# A nanobody against a Chitinophaga YCII-related domain-containing protein

The nanobody covers a mostly helical surface of a YCII-related domain-containing protein from Chitinophaga, where acidic side chains lie beside a lysine and several nonpolar residues.

Target sequence: MKHLFIAMLLFAGTAQKSQPMKAFVVLVKVPSTYTTELAKSVNPKWEKAIADWKATGHYITSFAYPGESRVINPTEEKGNMKQVSSILLRTENIDEATELAKACPILAYGGSVEIREIPKGAPQIFEATAALHQQ

Starting nanobody: QVQLVESGGGLVQPGGSLRLSCAASRSVGILYIMGWYRQAPGKERESVASHSYYSGPKYADSVKGRFTISRDNAKNTVYLQMNSLKPEDTAVYYCTTKRVSRKPLSWGQGTQVTVSS

Co-folded model of the target and the binder:
Amino acid sequence: MKHLFIAMLLFAGTAQKSQPMKAFVVLVKVPSTYTTELAKSVNPKWEKAIADWKATGHYITSFAYPGESRVINPTEEKGNMKQVSSILLRTENIDEATELAKACPILAYGGSVEIREIPKGAPQIFEATAALHQQ
Amino acid sequence: QVQLVESGGGLVQPGGSLRLSCAASRSVGILYIMGWYRQAPGKERESVASHSYYSGPKYADSVKGRFTISRDNAKNTVYLQMNSLKPEDTAVYYCTTKRVSRKPLSWGQGTQVTVSS
Repeated sequence: MKHLFIAMLLFAGTAQKSQPMKAFVVLVKVPSTYTTELAKSVNPKWEKAIADWKATGHYITSFAYPGESRVINPTEEKGNMKQVSSILLRTENIDEATELAKACPILAYGGSVEIREIPKGAPQIFEATAALHQQ
Repeated sequence: QVQLVESGGGLVQPGGSLRLSCAASRSVGILYIMGWYRQAPGKERESVASHSYYSGPKYADSVKGRFTISRDNAKNTVYLQMNSLKPEDTAVYYCTTKRVSRKPLSWGQGTQVTVSS
């Protein structure tokens, strides 16, 4: 009886215990010393990071916006870092998202990343894109 | 389920070296920590070293500077280079994997390391 009960629980538990995936944004920030020329040399490392995330099912999408910006109601801040891209990842929790974000190569060049969960109630980029294709 | 197979244990004199290997039956992914635990007779199992895909190695204080963990993802293998071995390093060494999300670990069968003159 124990063996049958244990086997049924393990089988049912394993089949039903998959953790729901959550969405996270990785906000990528670089210092002024991160020139366009340096960024070009770092591109192969970005390609590897993205390939690893894709191969393991964690990559959703990313956006780069390194260009000019405008700020409304600017605040006083020291040690300015410029946010230049956003990466969307899927994984089970923020600890995993933080581990995945360590692949960001700008971390070796004085860059910084901030990870935030995108709650399930927020619009998803893929769902919004799919809705736009519905005409 | 990942299966783990350790090898490279043996008998060695104090000050000697051994290299342990642990082959995984399949890729464990970039969110898995691979590591080594050891258990000496009459003692609790203790962590020795671990390797996160992106964070790299971590070591117990008792082995820092003497042991080096490395990971070959193409071969699904983790290595423990053990230098300057001491009698207190005598133990069964177990390879393990752990997901960063703290899911249950998978364990190998263990390999005996004996450091004795």

All structures and binding effects here are computed, not measured. Numbering is sequential along each chain, with no antibody scheme. Residues belong to the binder unless marked as the target's.

## Trial 1

What is the verdict on Ser52→Ala with Tyr53→Met?

Prediction: Neutral. In CDR2, position 52 only grazes target Glu99 as either residue. Met53 loses tyrosine's hydrogen bond to target Asp52, but new backbone hydrogen bonds from Tyr54 and Ser55 to target Glu99 may compensate. The starting design stays.

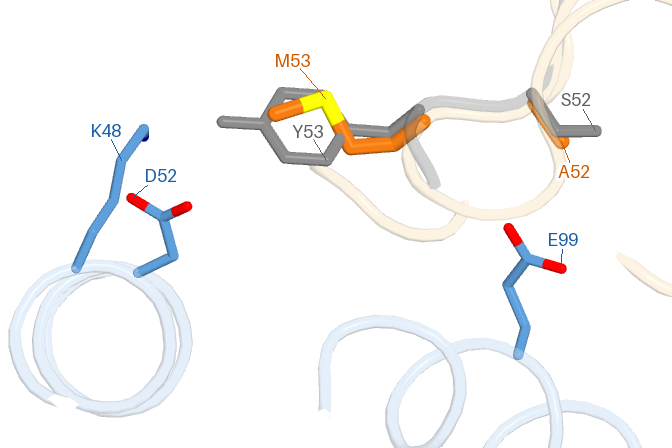
Ser52→Ala and Tyr53→Met near target Lys48, Asp52 and Glu99, with old side chains gray, new ones orange and target residues blue. Only one of the repeated predictions is pictured each time, with dashes for its possible hydrogen bonds; the text goes by what most predictions agree on, which may be fewer bonds.

## Trial 2

Are Ile30→Leu and Ser101→Glu good or bad news for binding?

Prediction: Very bad news, with no reliable placement on the target. Ile30 in CDR1 normally rests against target Thr56 and Leu100, while Ser101 in CDR3 hydrogen-bonds to target Glu96. A glutamate may repel that acid, though neither mutation is tested alone.

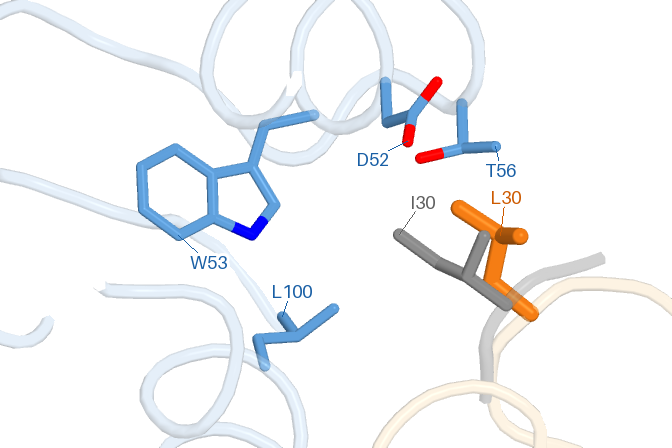
Ile30→Leu near target Thr56 and Leu100.

## Trial 3

Up, down or flat: how do Tyr54→Asn and Arg99→Leu affect binding?

Prediction: Far down, and the pose becomes uncertain. The pair removes a CDR2 ring lying against target Leu100, Lys102 and Ala103, along with CDR3 salt bridges to target Glu92 and Glu96. Either loss could be responsible.

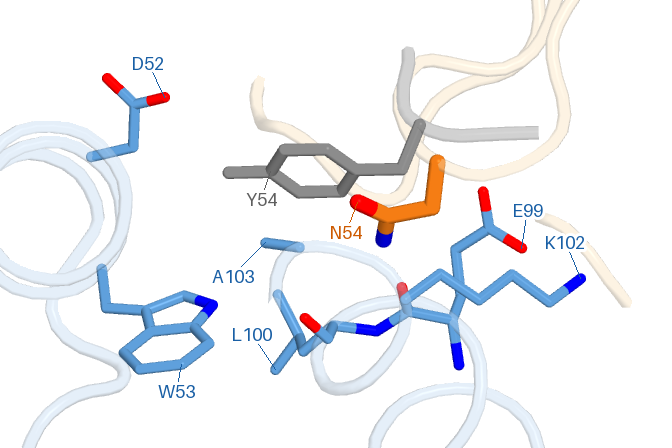
Tyr54→Asn, laid onto the earlier pose, near target Leu100, Lys102 and Ala103.

## Trial 4

Do Tyr54→Trp and Ser101→Lys disrupt association with the target?

Prediction: Yes, severely, and no dependable complex emerges. Tryptophan may be too bulky for tyrosine's place beside target Ala103. Lysine could complement target Glu96 in charge, but may not fit where the small serine bonds to it.

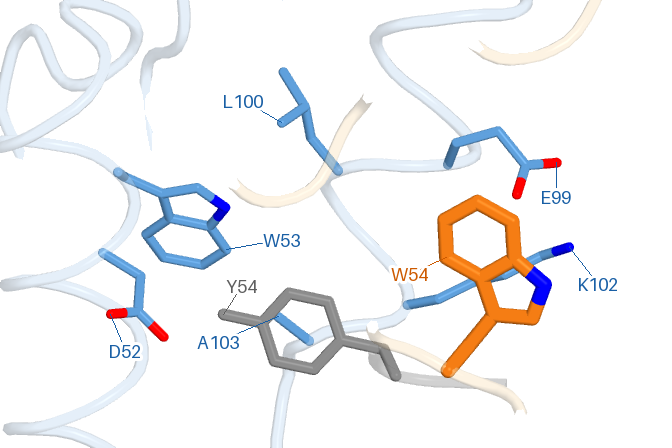
Tyr54→Trp near target Leu100, Lys102 and Ala103.

## Trial 5

How do Leu31→His and Ser101→Tyr alter recognition of the target?

Prediction: Recognition worsens greatly, leaving the pose unresolved. Leu31 in CDR1 nestles among target His58, Glu96, Glu99 and Leu100. Histidine may be too polar there, or Tyr101 too large beside target Glu96.

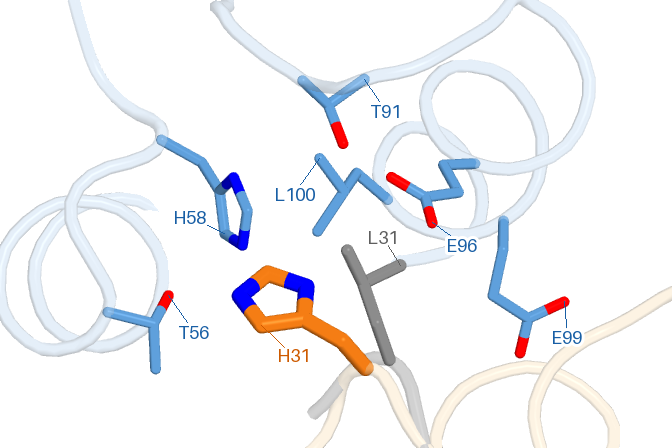
Leu31→His, laid onto the earlier pose, near target His58, Glu96, Glu99 and Leu100.

## Trial 6

What is the verdict on Ser52→Arg?

Prediction: Beneficial. Serine scarcely reaches target Glu99, whereas the long, positive arginine forms a salt bridge with it. That appears to outweigh the nearby like charge of target Lys102. Elsewhere, Arg102 and Lys103 gain contacts with target Gln16, while Tyr54 loses its packing against target Leu100 and Ser55 its hydrogen bond to target Glu99. Arg52 is carried forward.

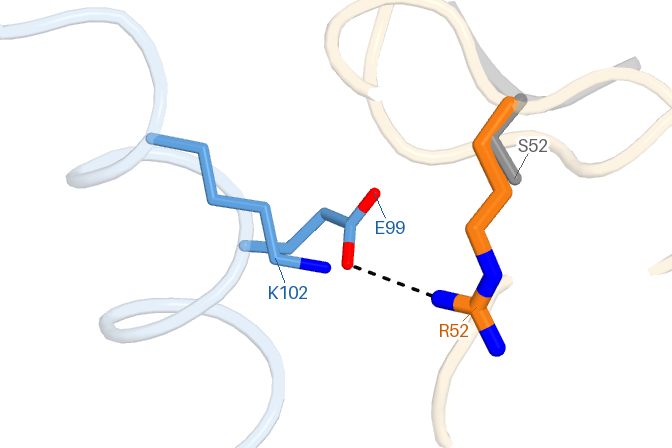
Ser52→Arg near target Glu99 and Lys102, with the old binder laid onto the new pose.

## Trial 7

Are Ile30→Val and Leu105→Arg good or bad news for binding?

Prediction: Bad news. In the best design so far, Ile30 sits against target Asp52, Thr56 and Leu100, but the shorter valine only brushes target Glu99 and Leu100. Hydrogen bonds elsewhere also disappear. Position 105 makes no lasting contact either way, so lost packing at position 30 is the likelier, though unproven, cause.

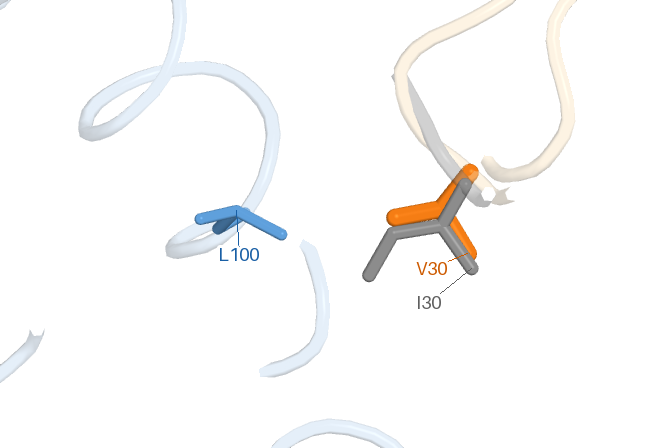
Ile30→Val near target Leu100, with the old binder laid onto the new pose.

## Trial 8

Up, down or flat: how does Leu31→Phe affect binding?

Prediction: Far down. Leucine fits against target Glu96, Glu99 and Leu100, while the variant has no trustworthy pose. The larger, rigid ring may be hard to accommodate in this design.

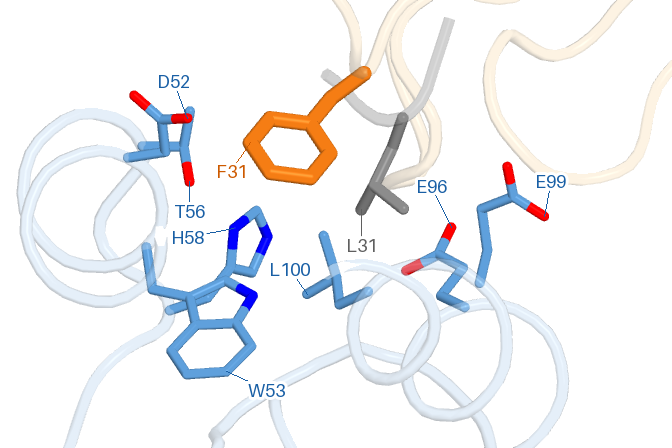
Leu31→Phe near target His58, Glu96, Glu99 and Leu100.

## Trial 9

Does Tyr54→Arg disrupt association with the target?

Prediction: Yes, severely, and the binder cannot be placed with confidence. In the best design so far, Tyr54 hydrogen-bonds to target Asp52 and leans on target Lys102 and Ala103. Arginine removes the ring and may bring a positive charge too near that lysine.

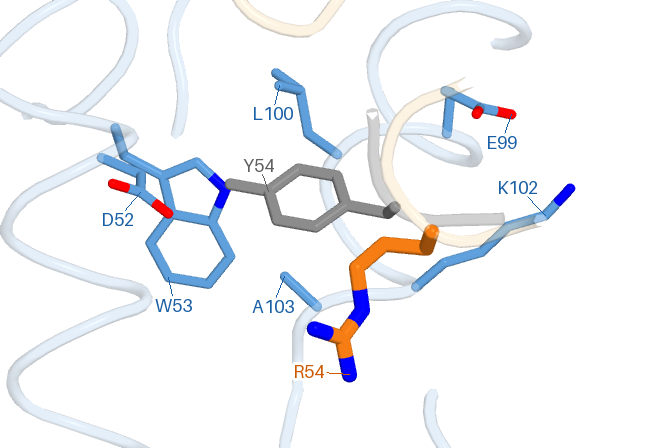
Tyr54→Arg near target Asp52, Lys102 and Ala103.

## Trial 10

How does Tyr54→Pro alter recognition of the target?

Prediction: Recognition worsens. Proline still meets target Lys102 and Ala103 but cannot hydrogen-bond to target Asp52. The binder shifts, and although Tyr53 gains packing, hydrogen bonds to target Lys102 and Gln16 are lost. A small nonpolar ring seems only a partial substitute.

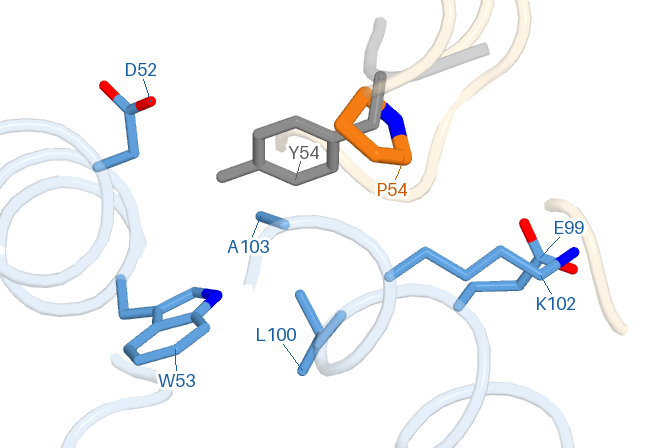
Tyr54→Pro near target Asp52, Lys102 and Ala103.

## Trial 11

What is the verdict on Tyr54→Phe with Lys98→Arg?

Prediction: Beneficial. Lacking the hydroxyl, Phe54 lies against target Asp52 and Leu100 as well as target Lys102 and Ala103. Tyr53 takes over the hydrogen bond to target Asp52 and adds one to target Lys48, though some contacts elsewhere are lost. Position 98 has no stable contact either way, which points to Phe54 without isolating it. Both mutations are kept.

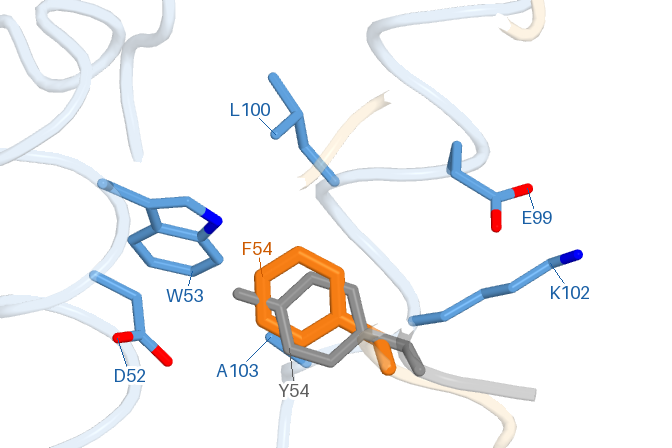
Tyr54→Phe near target Asp52, Leu100, Lys102 and Ala103.

## Trial 12

Are Leu31→Thr and Tyr53→Val good or bad news for binding?

Prediction: Very bad news, with no convincing pose. Threonine probably cannot fill leucine's place against target Glu96, Glu99 and Leu100, and valine's side chain cannot hydrogen-bond to target Lys48 or Asp52. Either could explain the drop.

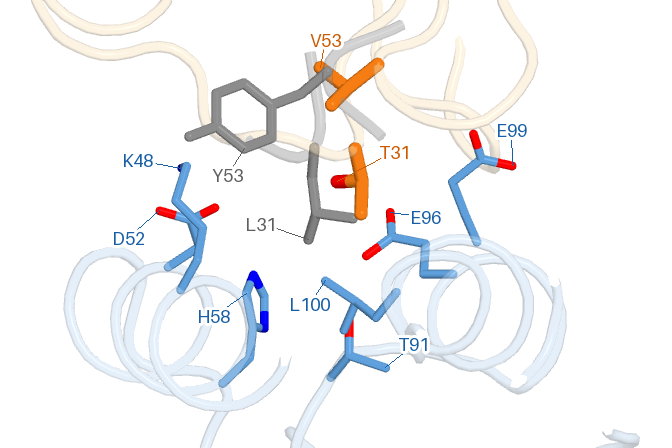
Leu31→Thr and Tyr53→Val near target Lys48, Asp52, Glu96, Glu99 and Leu100.

## Trial 13

Up, down or flat: how do Arg52→Tyr and Ser55→Ala affect binding?

Prediction: Far down. Tyr52 still lies against target Glu99 but forms no salt bridge, and Tyr53 loses its bond to target Lys48. Position 55 only skims the target before and after, so the lost charge is the likelier cause.

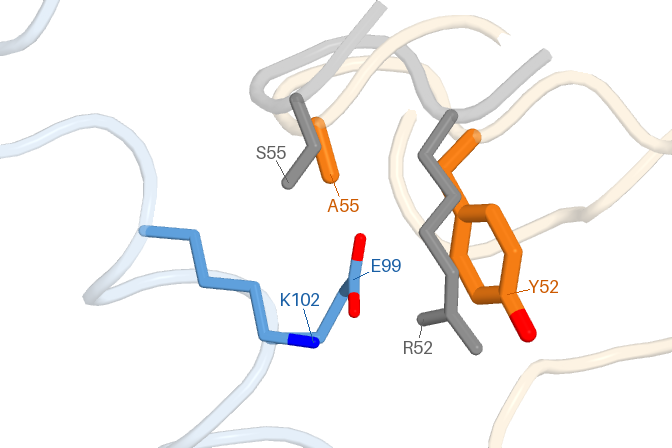
Arg52→Tyr and Ser55→Ala near target Glu99 and Lys102.

## Trial 14

Do Leu31→Phe and Pro104→Gly disrupt association with the target?

Prediction: No, association is promoted. Phe31 keeps leucine's partners and adds target His58. The binder shifts, bringing Phe54 against target Trp53 and Thr56 and Ser55 against target Lys102, while Ile30 and Tyr53 give up some contacts. Both mutations are kept.

Phe31 alone fares badly in trial 8, so context matters. Gly104 has no persistent target contact but may loosen CDR3 enough to allow the shift. Phe54 and Arg98, acquired since then, could also contribute.

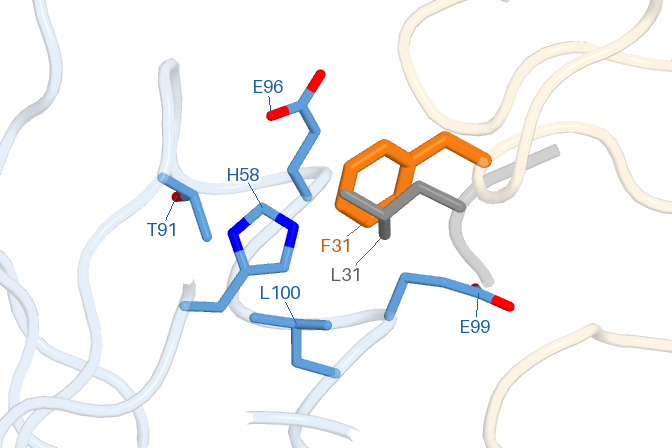
Leu31→Phe near target His58, Glu96, Glu99 and Leu100.

## Trial 15

How do Arg26→Gly and Phe31→Trp alter recognition of the target?

Prediction: Recognition is essentially unchanged. Trp31 meets the same target residues as phenylalanine, suggesting room for a larger ring but little to gain. Gly26 in CDR1 loses only glancing contact with target Thr14 and Ala15. Neither mutation is kept.

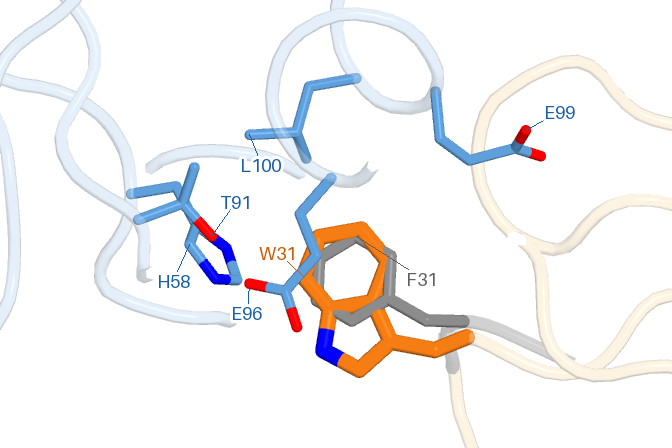
Phe31→Trp near target His58, Glu96, Glu99 and Leu100.

## Trial 16

What is the verdict on Arg52→Ser?

Prediction: Detrimental. A hydrogen bond replaces the salt bridge to target Glu99, and Phe54 trades packing against target Asp52 and Thr56 for target Glu99. This reversal supports the charge pairing inferred in trial 6, and Arg52 stays.

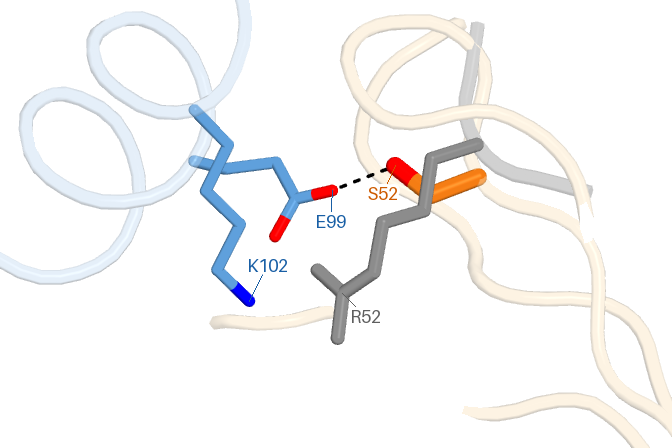
Arg52→Ser near target Glu99 and Lys102.

## What this target wants from a binder

The best design overall carries Leu31→Phe, Ser52→Arg, Tyr54→Phe, Lys98→Arg and Pro104→Gly. It is predicted to bind far better than the start, with a confidently modelled interface.

Final nanobody: QVQLVESGGGLVQPGGSLRLSCAASRSVGIFYIMGWYRQAPGKERESVASHRYFSGPKYADSVKGRFTISRDNAKNTVYLQMNSLKPEDTAVYYCTTRRVSRKGLSWGQGTQVTVSS

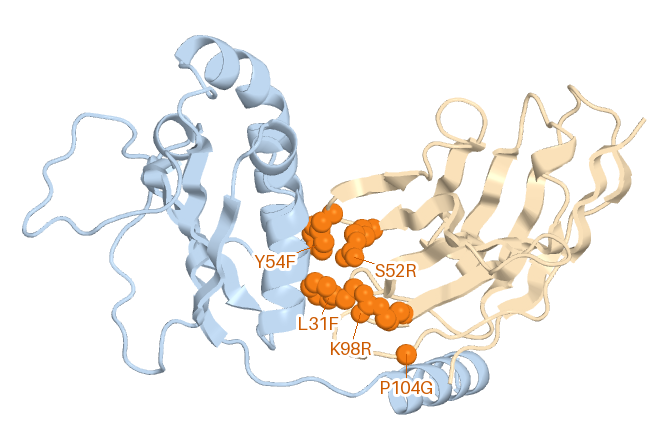
The final complex, with the target pale blue, the binder pale orange and side chains that differ from the start as orange spheres.

The predictions favor positive charges facing the target's glutamates: Arg52 pairs with target Glu99, and Arg99 with target Glu96. They also favor nonpolar packing around target Leu100, from phenylalanine at position 54 and a large hydrophobic residue at 31. Phenylalanine or tryptophan suits position 31 alongside Phe54, Arg98 and Gly104, while leucine beats phenylalanine without them. Ile30, Ser55, Val100 and Ser101 complete the interface.

The predictions argue against removing the charge at position 52 or placing arginine or proline at 54. Less certainly, because these mutations come in pairs, they disfavor replacing Ile30 or Arg99, polar residues at 31, asparagine or tryptophan at 54, and large or charged residues at 101.